The target is formylmethanofuran dehydrogenase subunit E, from bacteria.

Target sequence: MNKAQSSDAWKKAVDFHGHVCPGLAIGFKAATAGMEWLKQNRSEDEELVAIVETNACSADAVQVITGCTFGKGNFIYKDYGKNVFSLVSRLSGNGVRVALRAGAFQPNERHMELIQKIRTDTATEQERSEFRSLHEQRSLAILERDPMELFTIESVTVELPPKATIEPSVSCAQCQEPTMQSRLEQKDGVLVCKTCSGAM

Starting nanobody, numbered sequentially along the chain: QVQLVQSGGGLVQAGGSLRLSCAASVRIESLLGIGWYRQAPGKQRELVADIDSDGIKIYADSGKGRFTISRDNAKNTVYLQMNRLKPEDTAVYYCHARYKAGGTREAWGQGTQVTVSS

The two are predicted to dock like this:
């Protein structure tokens, strides 16, 4: 049995995400490799920052495995459209970039057929069940792969902008909703939120 | 489409410095990210440095402590300052940008040869 398939970390990632999928498995493997590179666990010493270049299923696994989350302000999304993840120490800026290799994950011919039928809404219920089974099987197979076969793993240094300071909220002059002062815009002599300014 | 025009580069002795420039046809602020990749003969193109719209800079380890990326928004130009150059830095350097135009798109500069002699 694959240790990753039975690990508490994988189970937490599946619980957080809500189902098993290849993207979650890729993200799990990438985040695990990144954490091993940094030789840190989630609860110790240095603040970590995760940078993901796609907002797909893999991003959920990154958050669970690294403990970097949108709400903590140490999980950064870049809309570059790549299955690339970077994990860095905020203090030193030292880190690792984990990038999925071209061709490292390819659906087989039957899986491609089923994807197409589901996309065109022509799949039978039996074919939908088959897709779910193949989808899960391929996801679990990714967990068994050598991370060096799946990814390039390279050292990087990242310079982050300063963390935002805590600001008081001020009511938007139009909708009255409390808004961080730095996020208000001047319009016709009053301060309004971006929604009320027309998101100009 | 976004156009990237590179300048700088050339031949330099080991230990020397070069500054690469890349001018974009659009405001740098409107790009998702802009930076440099390089490609040595027989090798794959690899990241050198990138700066995104939020000012986050990423450097490959190969140039750590020696290379600095910066931008001048008024001139729509990004710079790569390369100090203490080594023969291993010999490559063609490509400016690269990502931007939105319906979907995420990429633009590449024409390439600039950097040659570091021992």
């Amino acid at each position: 049995m694959n240790k990753a398939q039975s690990s508490d970390a994988w189970k937490k990632a599946v619980d957080f995400h809500g189902h098993v999928c290849p993207g979650l498995a890729i993200g799990f493997k990438a985040a695990t490799a990144g954490m091993e590179w940094l030789k840190q666990n989630r609860s110790e010493d240095e603040e970590l920052v995760a940078i993901v270049e796609t907002n797909a299923c893999s991003a959920d696994a990154v958050q669970v495995i690294t403990g970097c989350t949108f709400g903590k302000g140490n999980f950064i999304y870049k809309d570059y459209g790549k299955n690339v993840f970077s994990l860095v120490s905020r203090l030193s800026g030292n880190g690792v970039r984990v990038a999925l290799r071209a061709g490292a994950f390819q659906p087989n011919e039957r899986h491609m057929e089923l994807i197409q039928k589901i996309r065109t809404d022509t799949a039978t219920e039996q074919e939908r069940s088959e897709f779910r089974s193949l989808h899960e099987q391929r996801s679990l197979a990714i967990l068994e792969r050598d991370p060096m076969e799946l990814f390039t793993i390279e050292s990087v240094t990242v310079e982050l902008p300063p963390k935002a300071t805590i600001e008081p909220s001020v009511s938007c002059a139009q909708c009255q909703e409390p808004t961080m002062q730095s996020r208000l815009e001047q319009k016709d002599g009053v301060l309004v939120c971006k929604t009320c300014s027309g998101a100009m | 489409q976004v156009q990237l025009v590179q300048s700088g580069g050339g031949l330099v002795q080991a230990g020397g410095s070069l500054r690469l420039s890349c001018a974009a046809s659009v405001r740098i602020e409107s790009l998702l990210g802009i930076g440099w990749y390089r490609q040595a003969p027989g090798k794959q193109r690899e990241l050198v440095a990138d700066i995104d719209s939020d000012g986050i800079k990423i450097y490959a380890d190969s140039g750590k402590g020696r290379f600095t990326i910066s931008r001048d928004n008024a001139k729509n130009t990004v710079y790569l300052q390369m100090n203490r150059l080594k023969p291993e830095d010999t490559a063609v350097y490509y400016c690269h940008a990502r931007y939105k135009a319906g979907g995420t798109r990429e633009a590449w500069g024409q390439g600039t040869q950097v040659t570091v002699s021992s």

All structures and binding effects described here come from prediction, and none has been measured.

The first trial, Lys57→Asp in the binder's CDR2, would seem to leave predicted affinity far lower. Lys57 forms a salt bridge and a backbone hydrogen bond with target Glu159, whereas the variant cannot be placed reliably. Facing Glu159 with another negative charge probably contributes. The starting design remains the template.

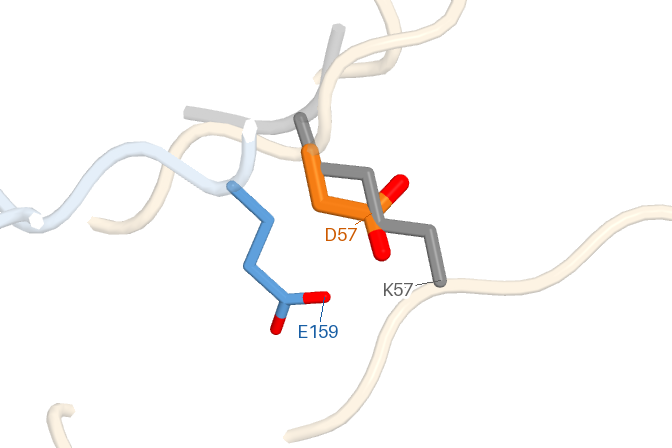
Lys57→Asp beside target Glu159, with the variant laid onto the earlier pose, the old side chain gray, the new one orange and target residues blue. Only one of the repeated predictions is pictured each time, with dashes for its possible hydrogen bonds; the description keeps to bonds found in a majority of the models.

Given Asp52→Phe in CDR2, predicted binding rises. Asp52 makes a salt bridge with target Lys78; Phe52 gives up the charge pair but lies against both Lys78 and target Tyr80. An aromatic face may suit the lysine's hydrocarbon stem and the tyrosine ring, even though binder Leu32 loses its backbone hydrogen bond to Tyr80. This variant becomes the template.

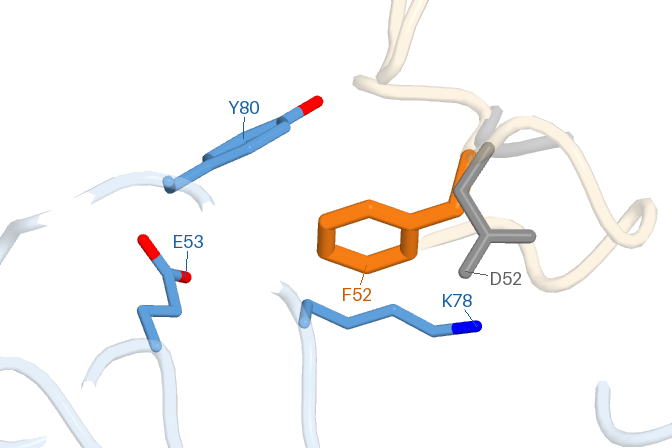
Asp52→Phe with target Glu53, Lys78 and Tyr80.

Assuming the binder acquires Phe52→Val, the complex is expected to be far less stable. No dependable pose emerges, perhaps because valine is too small to span target Lys78 and Tyr80 as the ring does. Phe52 stays.

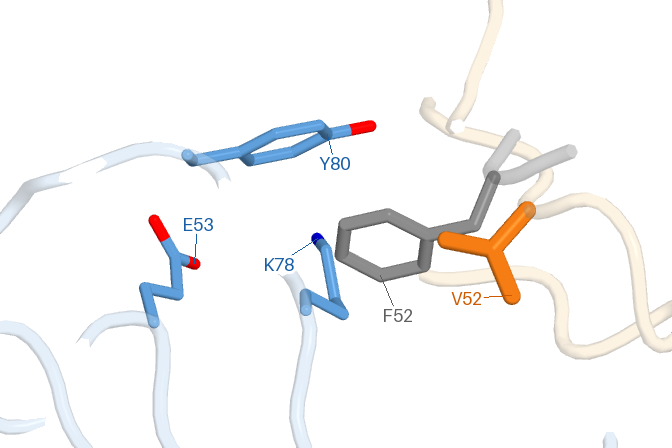
Phe52→Val with target Glu53, Lys78 and Tyr80.

Arg98→Leu in CDR3 pushes predicted binding downward. Arg98 touches target Tyr80 and hydrogen-bonds to its backbone, but also brings a positive charge against target Lys82. Leucine keeps only the contact with Tyr80, so removing the like charge is apparently not sufficient in itself. The template is unchanged.

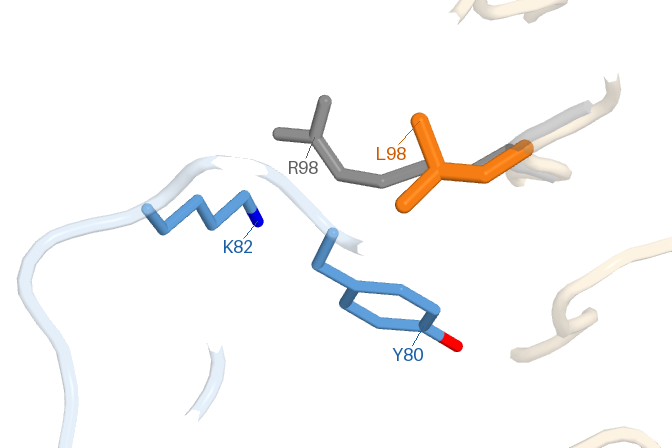
Arg98→Leu with target Tyr80 and Lys82.

Consider Gly33→Val in CDR1. Relative to the template, predicted affinity is sharply lowered. Glycine only grazes target Tyr80, while valine presses against it. Binder Leu32 regains its backbone hydrogen bond to Tyr80, but binder Asp50 loses both its hydrogen bond and its packing there, which suggests crowding. Gly33 is retained.

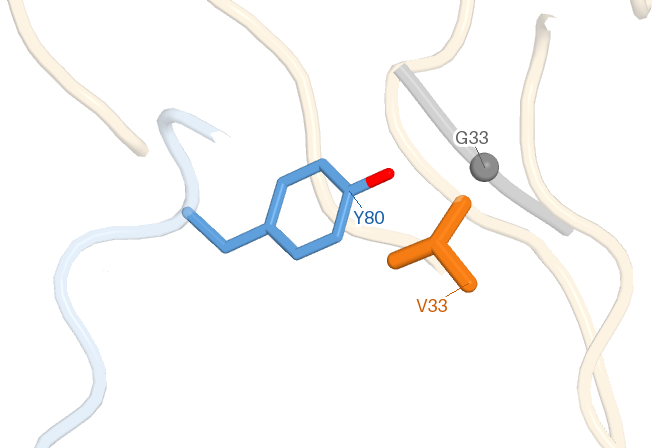
Gly33→Val with target Tyr80.

It would seem that Asp54→Asn in CDR2 leaves computed affinity lower. Asp54 forms a salt bridge with target Lys78, whereas the similarly sized but neutral asparagine merely brushes Lys78 and target Ile76. The charge appears to matter, and the template keeps it.

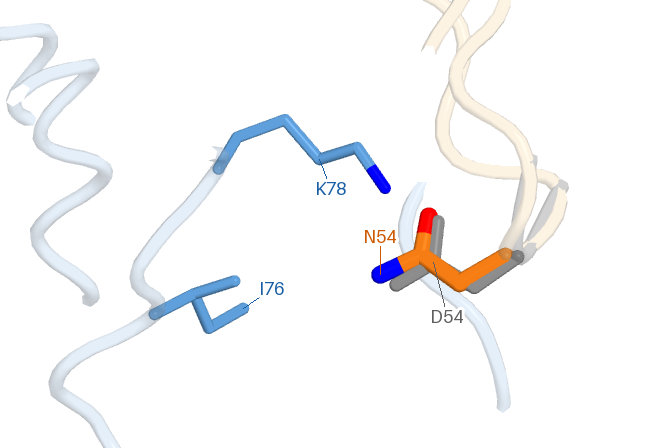
Asp54→Asn with target Ile76 and Lys78.

With Leu32→Tyr in CDR1, predicted binding drops steeply. Leucine rests against target Tyr80; tyrosine also reaches target Asp79 and makes a backbone hydrogen bond to Tyr80. However, binder Lys100 loses its salt bridge with Asp79, possibly displaced by the larger ring. The substitution is discarded.

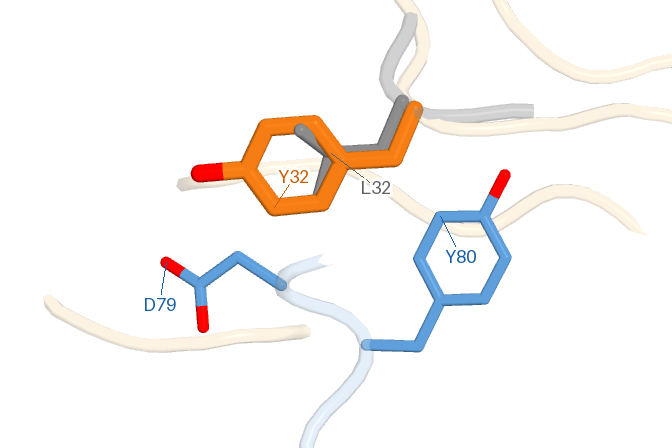
Leu32→Tyr with target Asp79 and Tyr80.

If the binder acquires Arg98→Val, the modelled complex becomes more stable. Valine keeps the contact with target Tyr80, gives up the backbone hydrogen bond and removes the positive charge near target Lys82. Leucine does the same with the opposite outcome, so the contacts cannot explain the difference; valine's compact, β-branched shape may fit better. This variant is the new template.

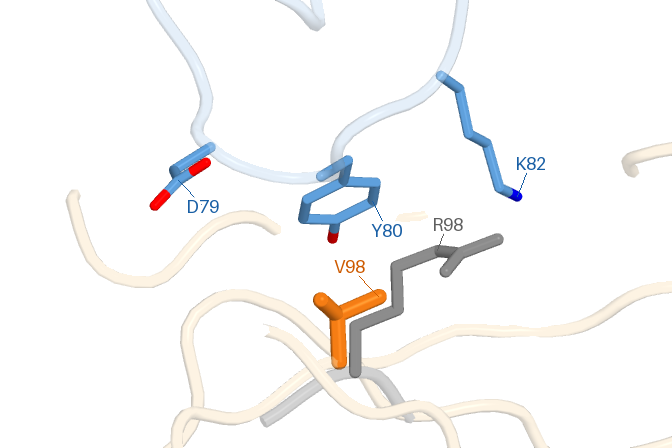
Arg98→Val with target Asp79, Tyr80 and Lys82.

The CDR1 substitution Ile34→Tyr pushes predicted binding essentially nowhere. Both residues only skim target Tyr80. Binder Lys64 gains a hydrogen bond to target Thr157 and some packing is lost elsewhere, with no evident net effect. Ile34 stays.

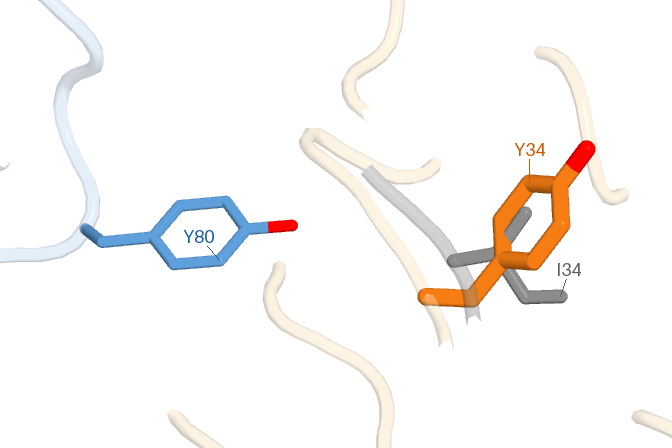
Ile34→Tyr with target Tyr80.

Take Lys57→Asn. Against the template, predicted affinity is greatly reduced. Lys57 lies along target Glu159 and pairs with its backbone, but asparagine holds no lasting contact, and the binder shifts position. Since asparagine is neutral, repulsion cannot be the whole story at this site, and lysine's length or positive charge probably helps secure the pairing. Lys57 is kept.

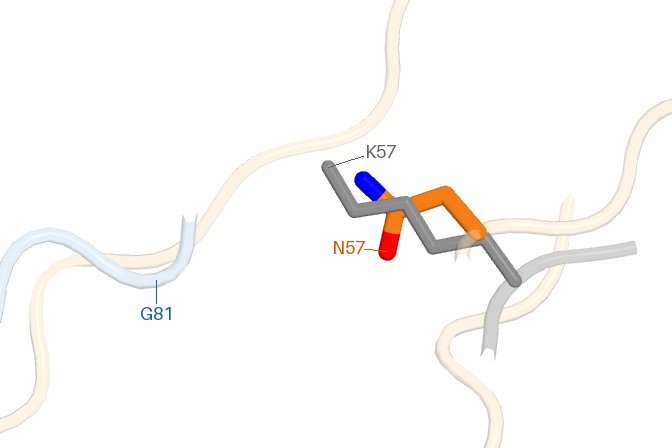
Lys57→Asn with target Gly81, showing the old binder laid onto the new pose.

Tyr59→Arg in CDR2 would seem to leave predicted affinity about where it was. The backbone hydrogen bond to target Thr157 survives, while side-chain contact with target Glu159 disappears. Binder Asp61 gains contact with target Val156 and hydrogen bonds to Thr157, which may compensate. The template keeps Tyr59.

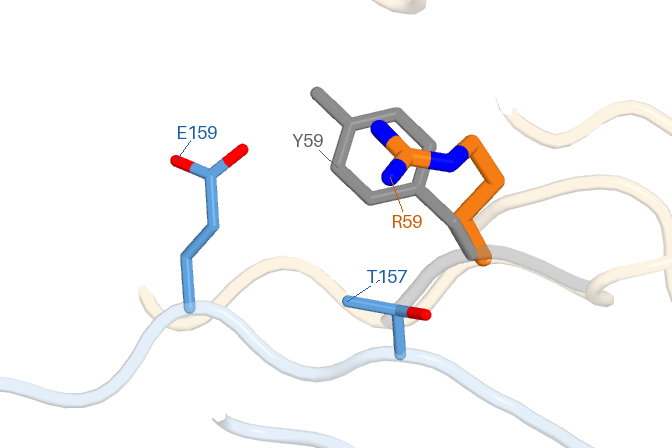
Tyr59→Arg with target Thr157 and Glu159.

Given Gly33→Ser, computed binding falls a long way. Like valine, serine sits closer against target Tyr80 than glycine does and costs binder Asp50 its hydrogen bond to that residue. Binder Tyr37 also loses its hydrogen bond to target Lys82. Even a small side chain seems to intrude here, and glycine remains.

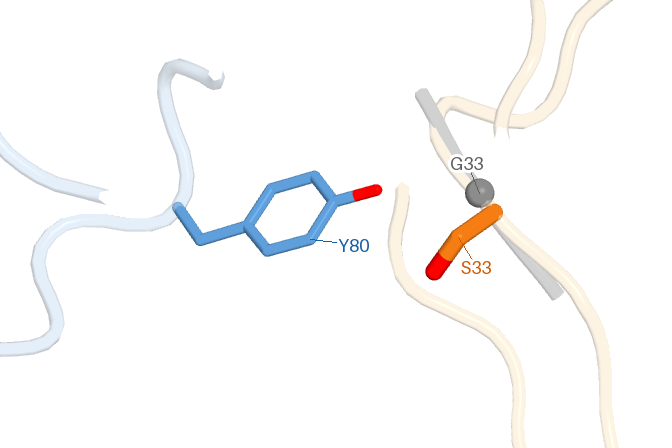
Gly33→Ser with target Tyr80.

Assuming Phe52→Pro, the complex is predicted to be less stable. Proline still touches target Lys78 and Tyr80, though with a smaller, nonaromatic surface. Binder Ile56 loses contact with target Ile76, and new hydrogen bonds from binder Asp61 to target Thr157 apparently do not make up the difference. The template is unchanged.

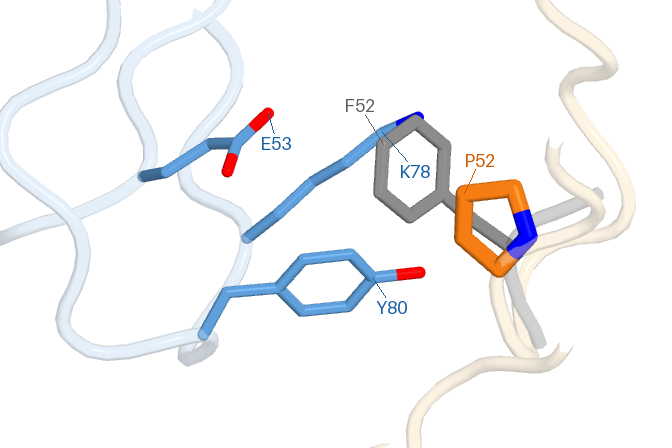
Phe52→Pro with target Glu53, Lys78 and Tyr80.

Basically, Leu32→Thr moves predicted binding neither up nor down. Leu32 now touches target Asp79 as well as Tyr80, and threonine keeps only the latter contact. Binder Thr104 picks up a hydrogen bond to Asp79, perhaps offsetting the loss. A smaller residue seems tolerated, but Leu32 stays.

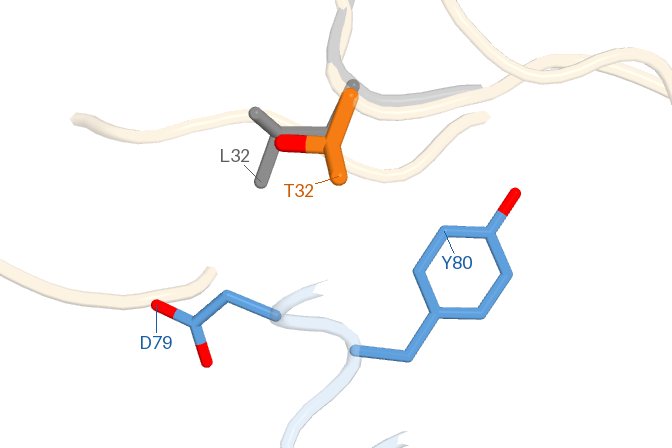
Leu32→Thr with target Asp79 and Tyr80.

Consider Phe52→Leu. Compared with the template, modelled affinity is much lower. Leucine still meets target Lys78 and Tyr80, but the salt bridge to Lys78 passes from binder Asp54 to binder Asp50. Together with the valine and proline results, this suggests that a flat aromatic ring matters more than hydrophobicity alone. Phe52 is retained.

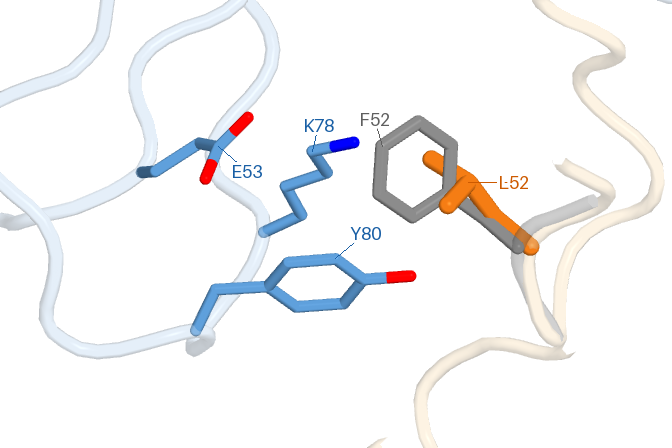
Phe52→Leu with target Glu53, Lys78 and Tyr80.

It would seem that Asp50→Phe in CDR2 leaves predicted affinity far lower. Phenylalanine touches target Tyr80 but cannot make aspartate's hydrogen bond to it. Binder Tyr37 and Leu47 also lose their respective contacts with target Lys82 and Arg97, although binder Glu106 gains a salt bridge to Lys82. A small polar partner for Tyr80 appears preferable, and Asp50 stays.

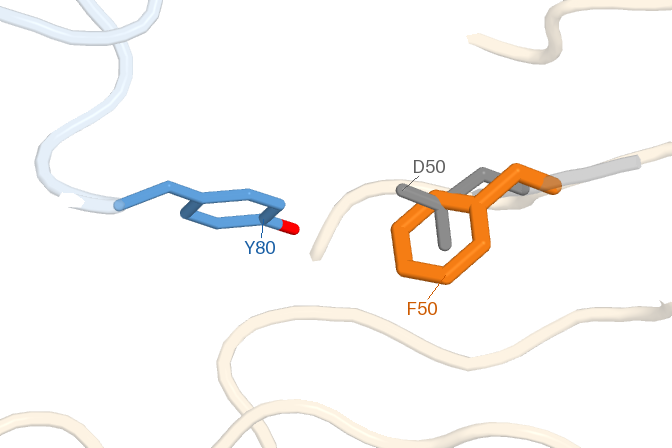
Asp50→Phe with target Tyr80.

The best design carries Asp52→Phe and Arg98→Val. It is predicted to bind far better than the starting nanobody, and its interface is modelled with confidence.

Final sequence: QVQLVQSGGGLVQAGGSLRLSCAASVRIESLLGIGWYRQAPGKQRELVADIFSDGIKIYADSGKGRFTISRDNAKNTVYLQMNRLKPEDTAVYYCHAVYKAGGTREAWGQGTQVTVSS

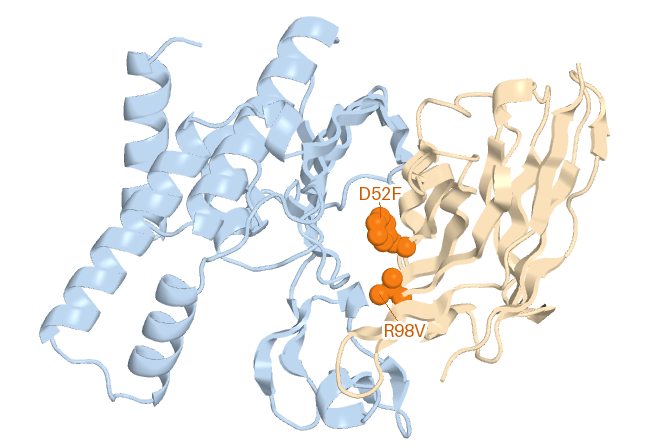
The whole final complex, with the target pale blue, the binder pale orange and the side chains that differ from the start as orange spheres.

The predictions favor a binder that engages two parts of this target. Around target Lys78 and Tyr80, they favor an aromatic ring at binder position 52, a compact valine at 98, a negative charge at 54 for Lys78, and Asp50 as a hydrogen-bond partner for Tyr80. Glycine at 33 appears to leave room for that bond, while binder Lys100 and Tyr37 hold the flanking target residues Asp79 and Lys82.

Along the target's strand from Ser155 to Glu159, binder Lys57, Tyr59 and Asp61 pair backbone to backbone, with binder Ile56 and Ile58 covering nearby hydrophobic residues. Lysine is favored at 57, whereas binder positions 59, 34 and 32 tolerate arginine, tyrosine and threonine respectively.

The predictions argue against a side chain at binder position 33, bulky rings at 32 or 50, aliphatic replacements at 52, leucine at 98, loss of the charge at 54, and short polar residues at 57. Added contact with target Tyr80 does not appear to pay when it costs a neighboring hydrogen bond to the Tyr80 side chain or a salt bridge to Asp79.